The target was the transcription modulator YdgT from Klebsiella pneumoniae.

Target sequence: MTVLDYLLKFRKISSLESLEKLFDHLNYSLTDTQELVNMYRAADHRRAELVSGGKLFDVGQVPKSVWRFVQ

Starting antibody Fv, with heavy (HC) and light (LC) chains each numbered sequentially: VH: EVQLVESGGGLVQPGRSLRLSCAASGFIFRKYDMHWARQVPGKGLEWVSGIRGYSDLTEYADSVKGRFAMSRDNAKNSLYLEMNSLRTEDTALYYCAKYNYRNLQGIWEGKFVWGQGTTVTVSS VL: DIQMTQSPSSLSASVGDRVTITCRASQSVYDILSWYQQKPGKAPKLLINSASNLESGVPPWFSGSGSGTDFTLTISSLQPEDFATYYCQQGLGKPYTFGQGTKVEIK

Here is the predicted structure of the unmutated complex.
């Protein structure tokens, strides 16, 4: 699955709590490094969206100033 | 500045239990995944266990699964490792480690910051 | 698990020598690779993160290169304080695994 494929799965979730539960499940079950990296990038992107009041950003377009609020 | 101070190591007999602690300061503890690693004398470094910052989800190396239990107390900025059914091969210097997932620019680092370690010796 | 293989296991060198240590991963870890220095009785000290990014306060004669599966730590001019054991570590996938270490000794 691509970064966008994972992001679309994460976008069905509107709370950080539910996002982290899905992230933890995928992190446990995935073993392929390409899949892990794609999933990790999508989860970070969605974390950035959720801390920005749910504003949607295109992949690669999260403003750099947002990252200080993630995690 | 990040500081991690491990304690609770000692000499124990096989089959006994020991509890390690790690006191953390210089960062927002609850935000970070925390880990235990160990260094066996004359051998290399080995990851032991990890615990999520967001939740209390834990994971263990196969060599310790079912015997060790990791936990955290976010109010006390403290990390714990309960080591049960200890074996001689568990003899090691045990390190507490903070996992840095990304830098302030959102670039993935995947790096660890280490404590000074506490020694566990399992011997008859 | 992602296995990390260092070579050589040990080497002897003189002050001023150029030293290279290699680390190979059993599958791609992208650039999520750290190098540590460890002296006897001390905790590992992080030298390089992200394969090539020098940590603050680390001397400029250390450098790192590589991505994917093949990585190199270079000490361009070995100093007396650089005699130590060096470890690579992947930080991408659990369990986070280490190389076996490379001991750098004085000739």

All structures and binding outcomes here were computed predictions, not experimental measurements.

## Trial 1: HC 100 and LC 30

Changing HC asparagine 100 to glutamine and LC tyrosine 30 to phenylalanine gave a design that ranked better and became the baseline. Without its hydroxyl, the LC ring lost a hydrogen bond to target Gln34, but still lay against Gln34 and Val37 and added Thr33. Neither HC residue made steady contact, and the credit could not be divided.

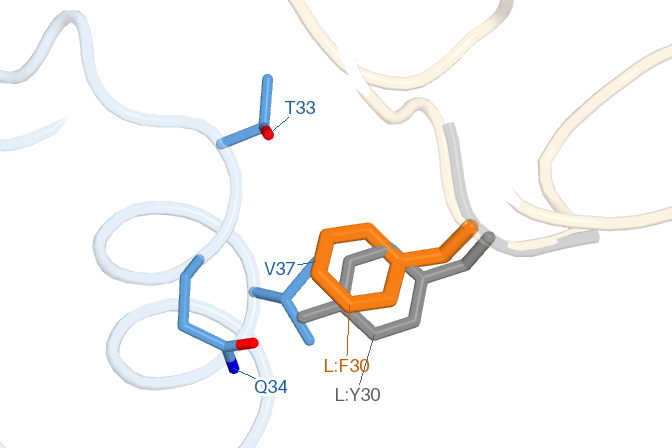
LC tyrosine 30 to phenylalanine beside target Thr33, Gln34 and Val37, with the old side chain gray, the new orange and the target blue. Each close-up shows one of several predicted models, with close polar atoms joined by dashes; some don't hold up in repeat predictions, and the text doesn't count them.

## Trial 2: HC 31, HC 59 and LC 92

HC lysine 31 to arginine, HC glutamate 59 to leucine and LC leucine 92 to tyrosine together ranked far worse. The variant could not be placed reliably on the target. In the baseline, HC Lys31 touched target Gln71, HC Glu59 grazed Tyr28, and LC Leu92 nestled against Thr33, Val37 and Tyr40.

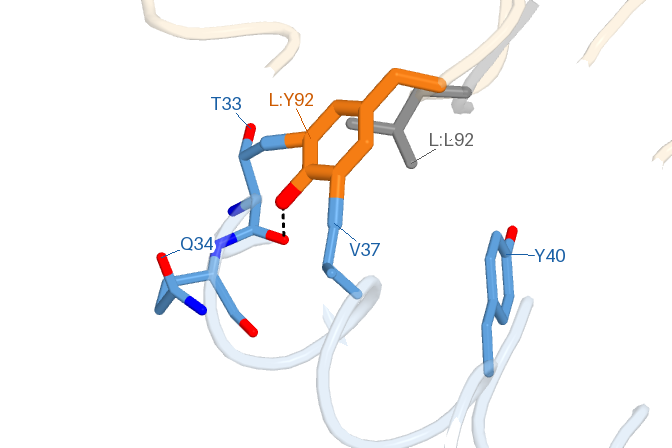
LC leucine 92 to tyrosine near target Thr33, Gln34, Val37 and Tyr40.

## Trial 3: HC 53, LC 28 and LC 92

With HC glycine 53 to alanine, LC serine 28 to glycine and LC leucine 92 to phenylalanine, the design was predicted to bind far worse. No dependable pose emerged. A ring may have fitted poorly in place of LC Leu92, but the other substitutions could have disturbed the backbone near target Gln71 or Thr33.

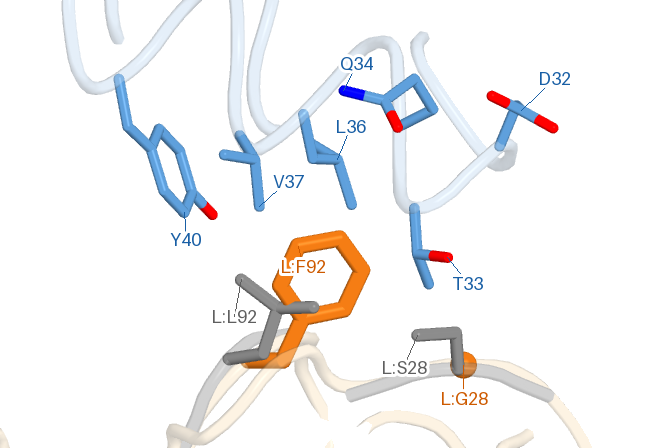
LC leucine 92 to phenylalanine and serine 28 to glycine, laid onto the earlier pose near target Thr33, Val37 and Tyr40.

## Trial 4: HC 108

HC tryptophan 108 to phenylalanine ranked better and was carried forward. Tryptophan had covered target Val37 and Tyr40, whereas phenylalanine touched only Tyr40. The smaller ring may have fitted more easily, though the contacts alone did not explain the gain.

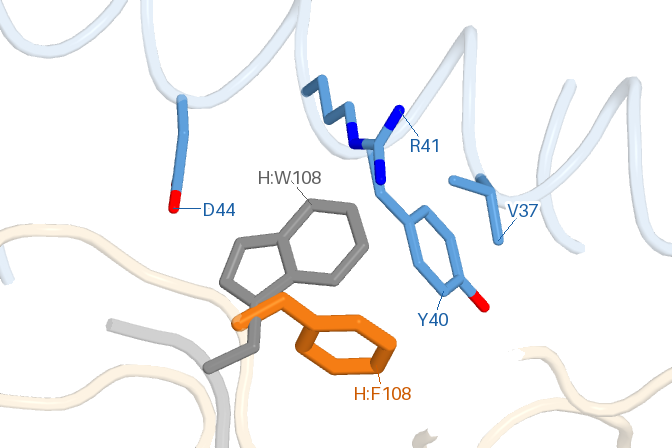
HC tryptophan 108 to phenylalanine beside target Val37, Tyr40, Arg41 and Asp44.

## Trial 5: HC 54 and HC 106

Pairing HC tyrosine 54 to phenylalanine with HC glycine 106 to leucine ranked far worse. Tyr54 had lain along target Leu16, Glu17 and Glu20, hydrogen-bonding to the Glu17 backbone; phenylalanine kept only Glu20. HC Leu106 reached target Arg41, the pose moved, and HC Arg102 lost its salt bridge to target Asp44. Either substitution could have been responsible.

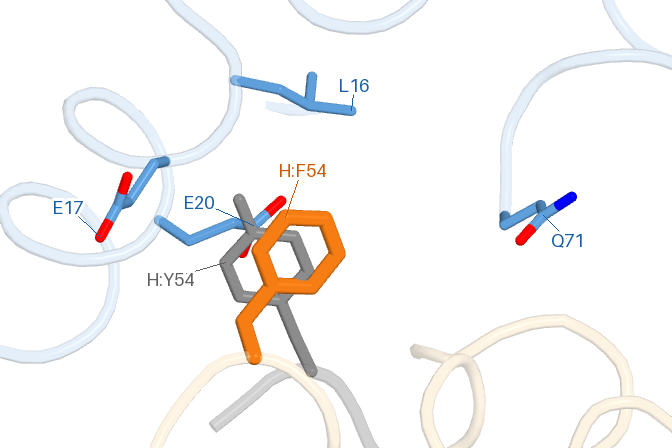
HC tyrosine 54 to phenylalanine near target Leu16, Glu17 and Glu20.

## Trial 6: HC 101

On its own, HC tyrosine 101 to leucine was predicted to bind worse. The ring had spanned target Tyr40 and Asp44, while the shorter leucine reached only Tyr40. HC Arg102 also left target Trp67, suggesting that this loop, CDR-H3, sat less snugly.

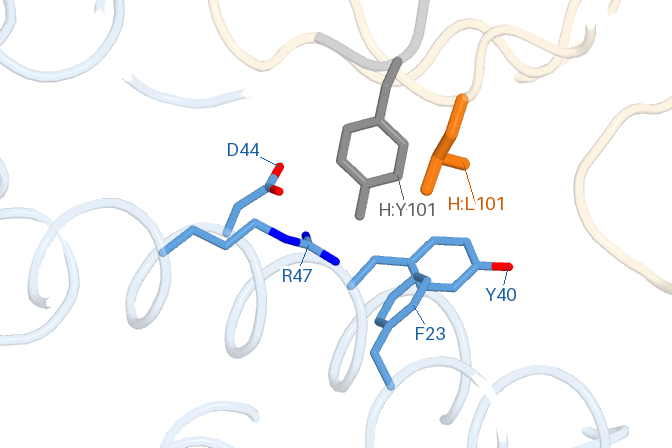
HC tyrosine 101 to leucine among target Phe23, Tyr40, Asp44 and Arg47.

## Trial 7: HC 54, HC 105 and LC 28

The combination of HC tyrosine 54 to arginine, HC glutamine 105 to isoleucine and LC serine 28 to glutamine ranked far worse. Its placement was too uncertain to read contacts from. Arginine might have seemed a match for target Glu17 and Glu20, but it removed the ring that had rested there. No single cause could be identified.

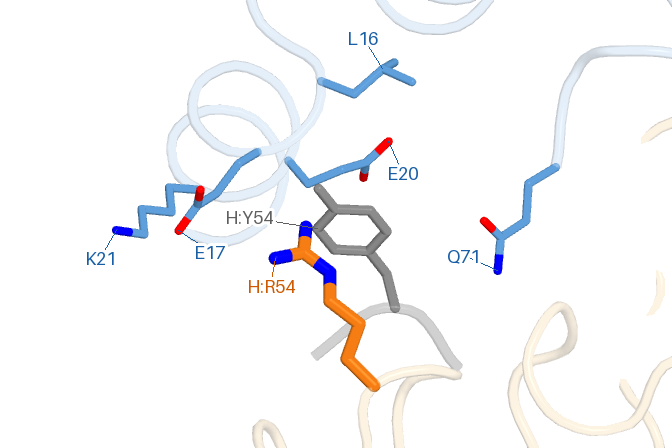
HC tyrosine 54 to arginine, laid onto the earlier pose near target Leu16, Glu17, Glu20 and Lys21.

## Trial 8: HC 101, HC 106 and LC 28

HC tyrosine 101 to phenylalanine, HC glycine 106 to arginine and LC serine 28 to alanine were together predicted to bind far worse. HC Phe101 kept target Tyr40 but lost Asp44, while LC Ala28 preserved the backbone hydrogen bond to Thr33. The binder shifted, breaking the salt bridge between HC Arg52 and target Glu20. As in trial 5, a large side chain replacing HC Gly106 may have displaced it.

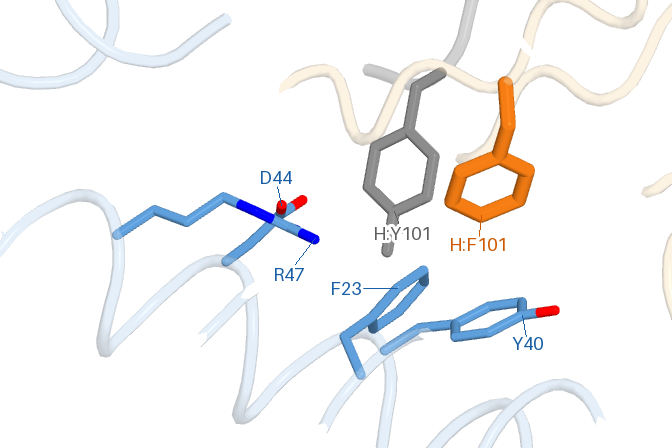
HC tyrosine 101 to phenylalanine among target Phe23, Tyr40, Asp44 and Arg47.

## Trial 9: HC 103

HC asparagine 103 to tyrosine ranked worse. Asparagine had made no lasting contact, whereas tyrosine lay against target Arg41 and Asp44 and hydrogen-bonded to Asp44 through its backbone. However, the pose changed and HC Arg52 lost target Glu20 and Phe23, which may have outweighed the local gain.

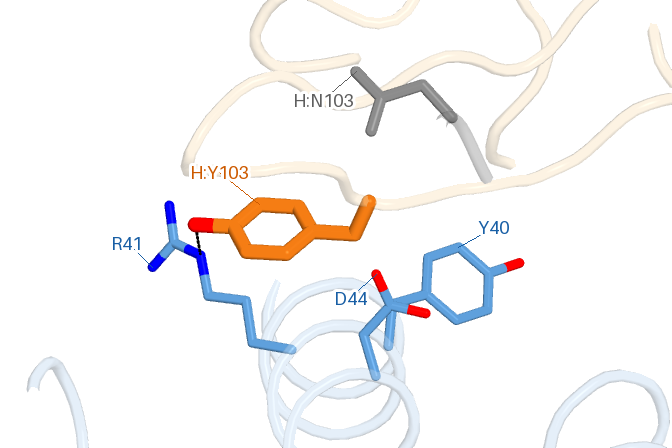
HC asparagine 103 to tyrosine near target Tyr40, Arg41 and Asp44, with the old binder laid onto the new pose.

## Trial 10: HC 52

Changing HC arginine 52 to lysine was predicted to make binding worse. Arginine had formed salt bridges with target Glu20 and Asp24. Lysine formed neither, resting against Asp24, Asn27 and Tyr28 in a shifted pose. Keeping the positive charge had not been enough to keep the ion pairs.

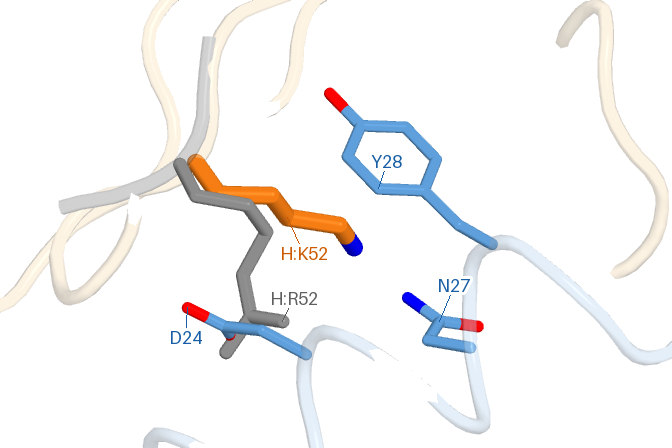
HC arginine 52 to lysine near target Asp24, Asn27 and Tyr28, with the old binder laid onto the new pose.

## Trial 11: HC 31

The design carrying HC lysine 31 to proline ranked worse. Both residues touched target Gln71, but HC Tyr54 lost its hold on target Glu17. Proline restricts the backbone, so its effect may have spread to the neighboring loop.

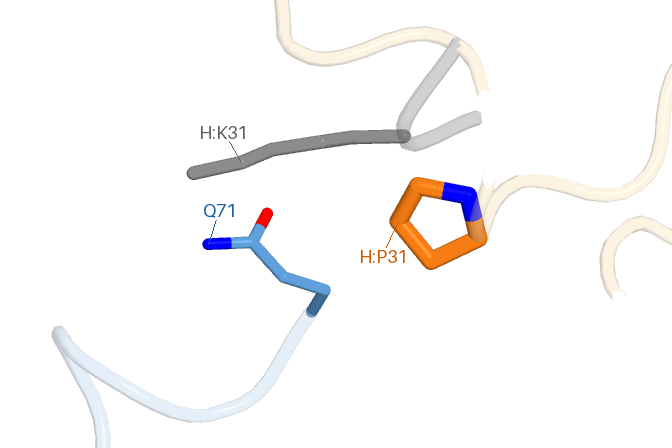
HC lysine 31 to proline beside target Gln71.

## Trial 12: HC 30, HC 54 and LC 92

HC arginine 30 to leucine, HC tyrosine 54 to glutamate and LC leucine 92 to valine ranked far worse as a set. The modelled complex was unreliable. HC Glu54 could have been repelled by target Glu17 and Glu20, and LC Val92 may have been too short for its nonpolar patch. HC Arg30 had bonded to target Gln71 through its backbone, so its role was unclear.

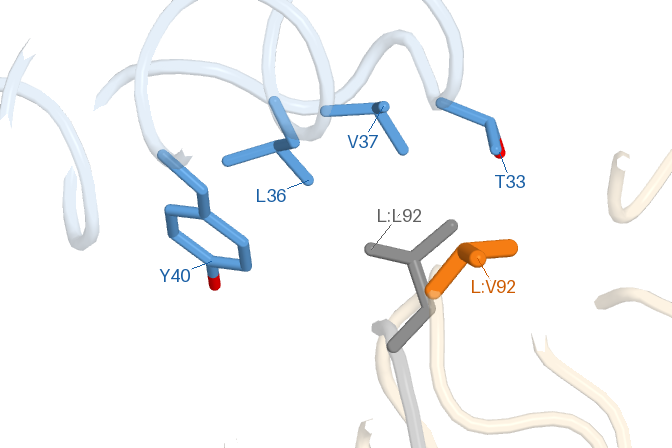
LC leucine 92 to valine near target Thr33, Leu36, Val37 and Tyr40.

## Trial 13: LC 93

LC glycine 93 to alanine ranked about the same and was not kept. Both residues only brushed target Leu36, so the added methyl group apparently found little to do.

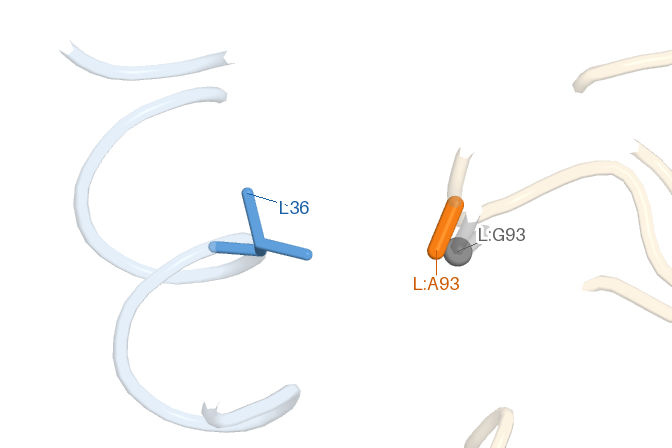
LC glycine 93 to alanine beside target Leu36.

## Trial 14: HC 101, HC 103 and HC 104

Together, HC tyrosine 101 to leucine, HC asparagine 103 to tyrosine and HC leucine 104 to isoleucine were predicted to bind better, giving a new baseline. Leu101 kept target Tyr40, while Tyr103 lay against target Arg41 and bonded to Asp44 through its backbone. Ile104 settled onto target Trp67, which leucine had only grazed, and HC Gln105 joined it.

The first two substitutions had each ranked worse alone. The smaller Leu101 may have let the loop accommodate Tyr103, or Ile104, never tested alone, may have made the difference.

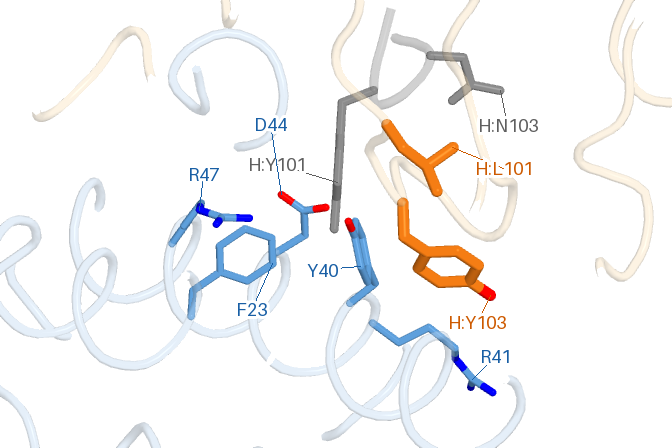
HC tyrosine 101 to leucine and asparagine 103 to tyrosine near target Tyr40, Arg41 and Asp44.

## Trial 15: LC 28

LC serine 28 to leucine left the ranking essentially unchanged, and the baseline stayed. The hydrogen bond to target Thr33 survived, consistent with its coming from the binder's backbone rather than the side chain.

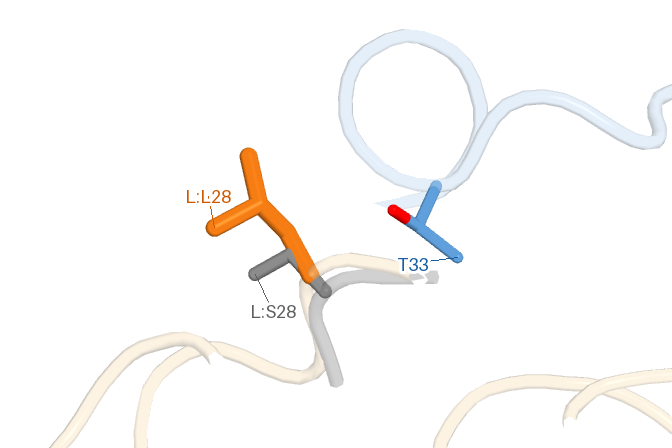
LC serine 28 to leucine beside target Thr33.

## Trial 16: HC 52

HC arginine 52 to serine ranked better and became the baseline. Arginine's salt bridges to target Glu20 and Asp24 disappeared, but so did its proximity to the like-charged target Arg47. Serine hydrogen-bonded to Asp24 and, through its backbone, to Tyr28. Meanwhile HC Arg30 paired with target Glu17, and HC Asp33 bonded to Asn27 despite nearing the like-charged Asp24. A short polar side chain may have allowed a closer fit than arginine or lysine, although lysine was tested on an earlier baseline.

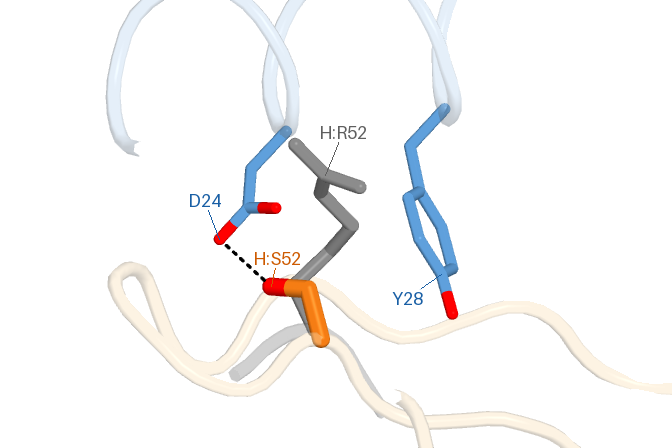
HC arginine 52 to serine near target Asp24 and Tyr28, with the old binder laid onto the new pose.

## Trial 17: HC 105 and LC 96

With HC glutamine 105 to glutamate and LC tyrosine 96 to leucine, predicted binding was about the same, so neither was kept. HC Glu105 retained target Trp67 and reached Lys64 without forming a salt bridge. LC Leu96 gave up only a marginal contact with target Tyr40.

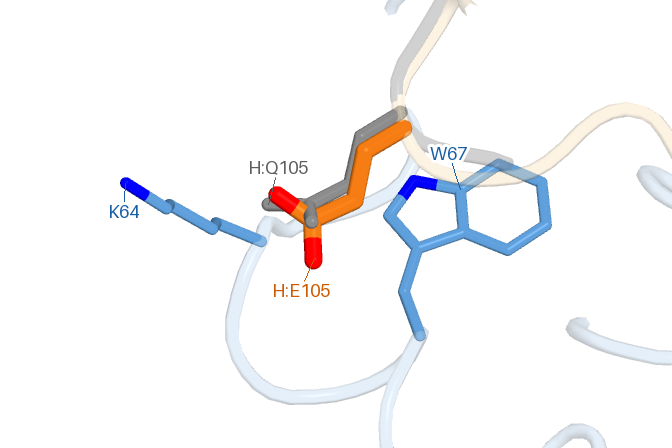
HC glutamine 105 to glutamate beside target Lys64 and Trp67.

## The final design

The best design, from trial 16, ranked far better than the start and had a confidently predicted interface. It carried HC Ser52, Gln100, Leu101, Tyr103, Ile104 and Phe108, and LC Phe30.

Final sequence: VH: EVQLVESGGGLVQPGRSLRLSCAASGFIFRKYDMHWARQVPGKGLEWVSGISGYSDLTEYADSVKGRFAMSRDNAKNSLYLEMNSLRTEDTALYYCAKYQLRYIQGIFEGKFVWGQGTTVTVSS VL: DIQMTQSPSSLSASVGDRVTITCRASQSVFDILSWYQQKPGKAPKLLINSASNLESGVPPWFSGSGSGTDFTLTISSLQPEDFATYYCQQGLGKPYTFGQGTKVEIK

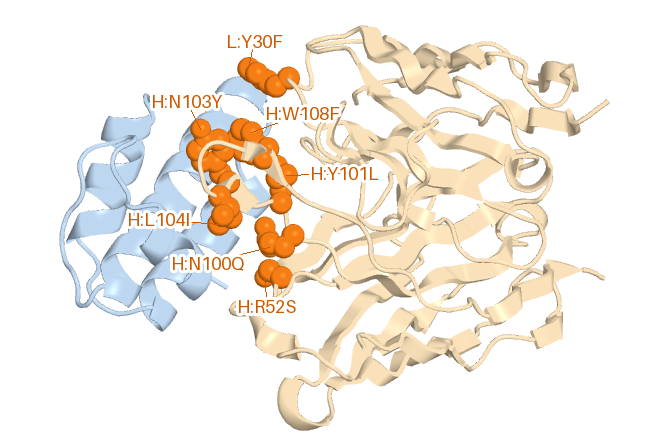
The final complex, with the target pale blue, the binder pale orange and substituted side chains as orange spheres.

## What the predictions favored

The predictions favored moderately sized nonpolar side chains over target Thr33, Val37 and Tyr40, supplied by LC Phe30, LC Leu92 and HC Phe108. In CDR-H3, they favored Leu101, Tyr103 and Ile104 as a set, covering target Tyr40, Arg41 and Trp67, with HC Arg102 forming a salt bridge to target Asp44. Around target Asp24, Asn27 and Tyr28, they favored short hydrogen-bonding residues such as HC Ser52, supported by HC Ser55 and Asp33. Nearby, HC Arg30 paired with target Glu17, and HC Tyr54 rested on Glu20.

They disfavored lysine at HC 52, proline at HC 31, and either HC Leu101 or Tyr103 introduced alone. Every variant replacing HC Tyr54, HC Gly106 or LC Leu92 ranked far worse, which argued for keeping those residues, although each of these variants carried other substitutions too.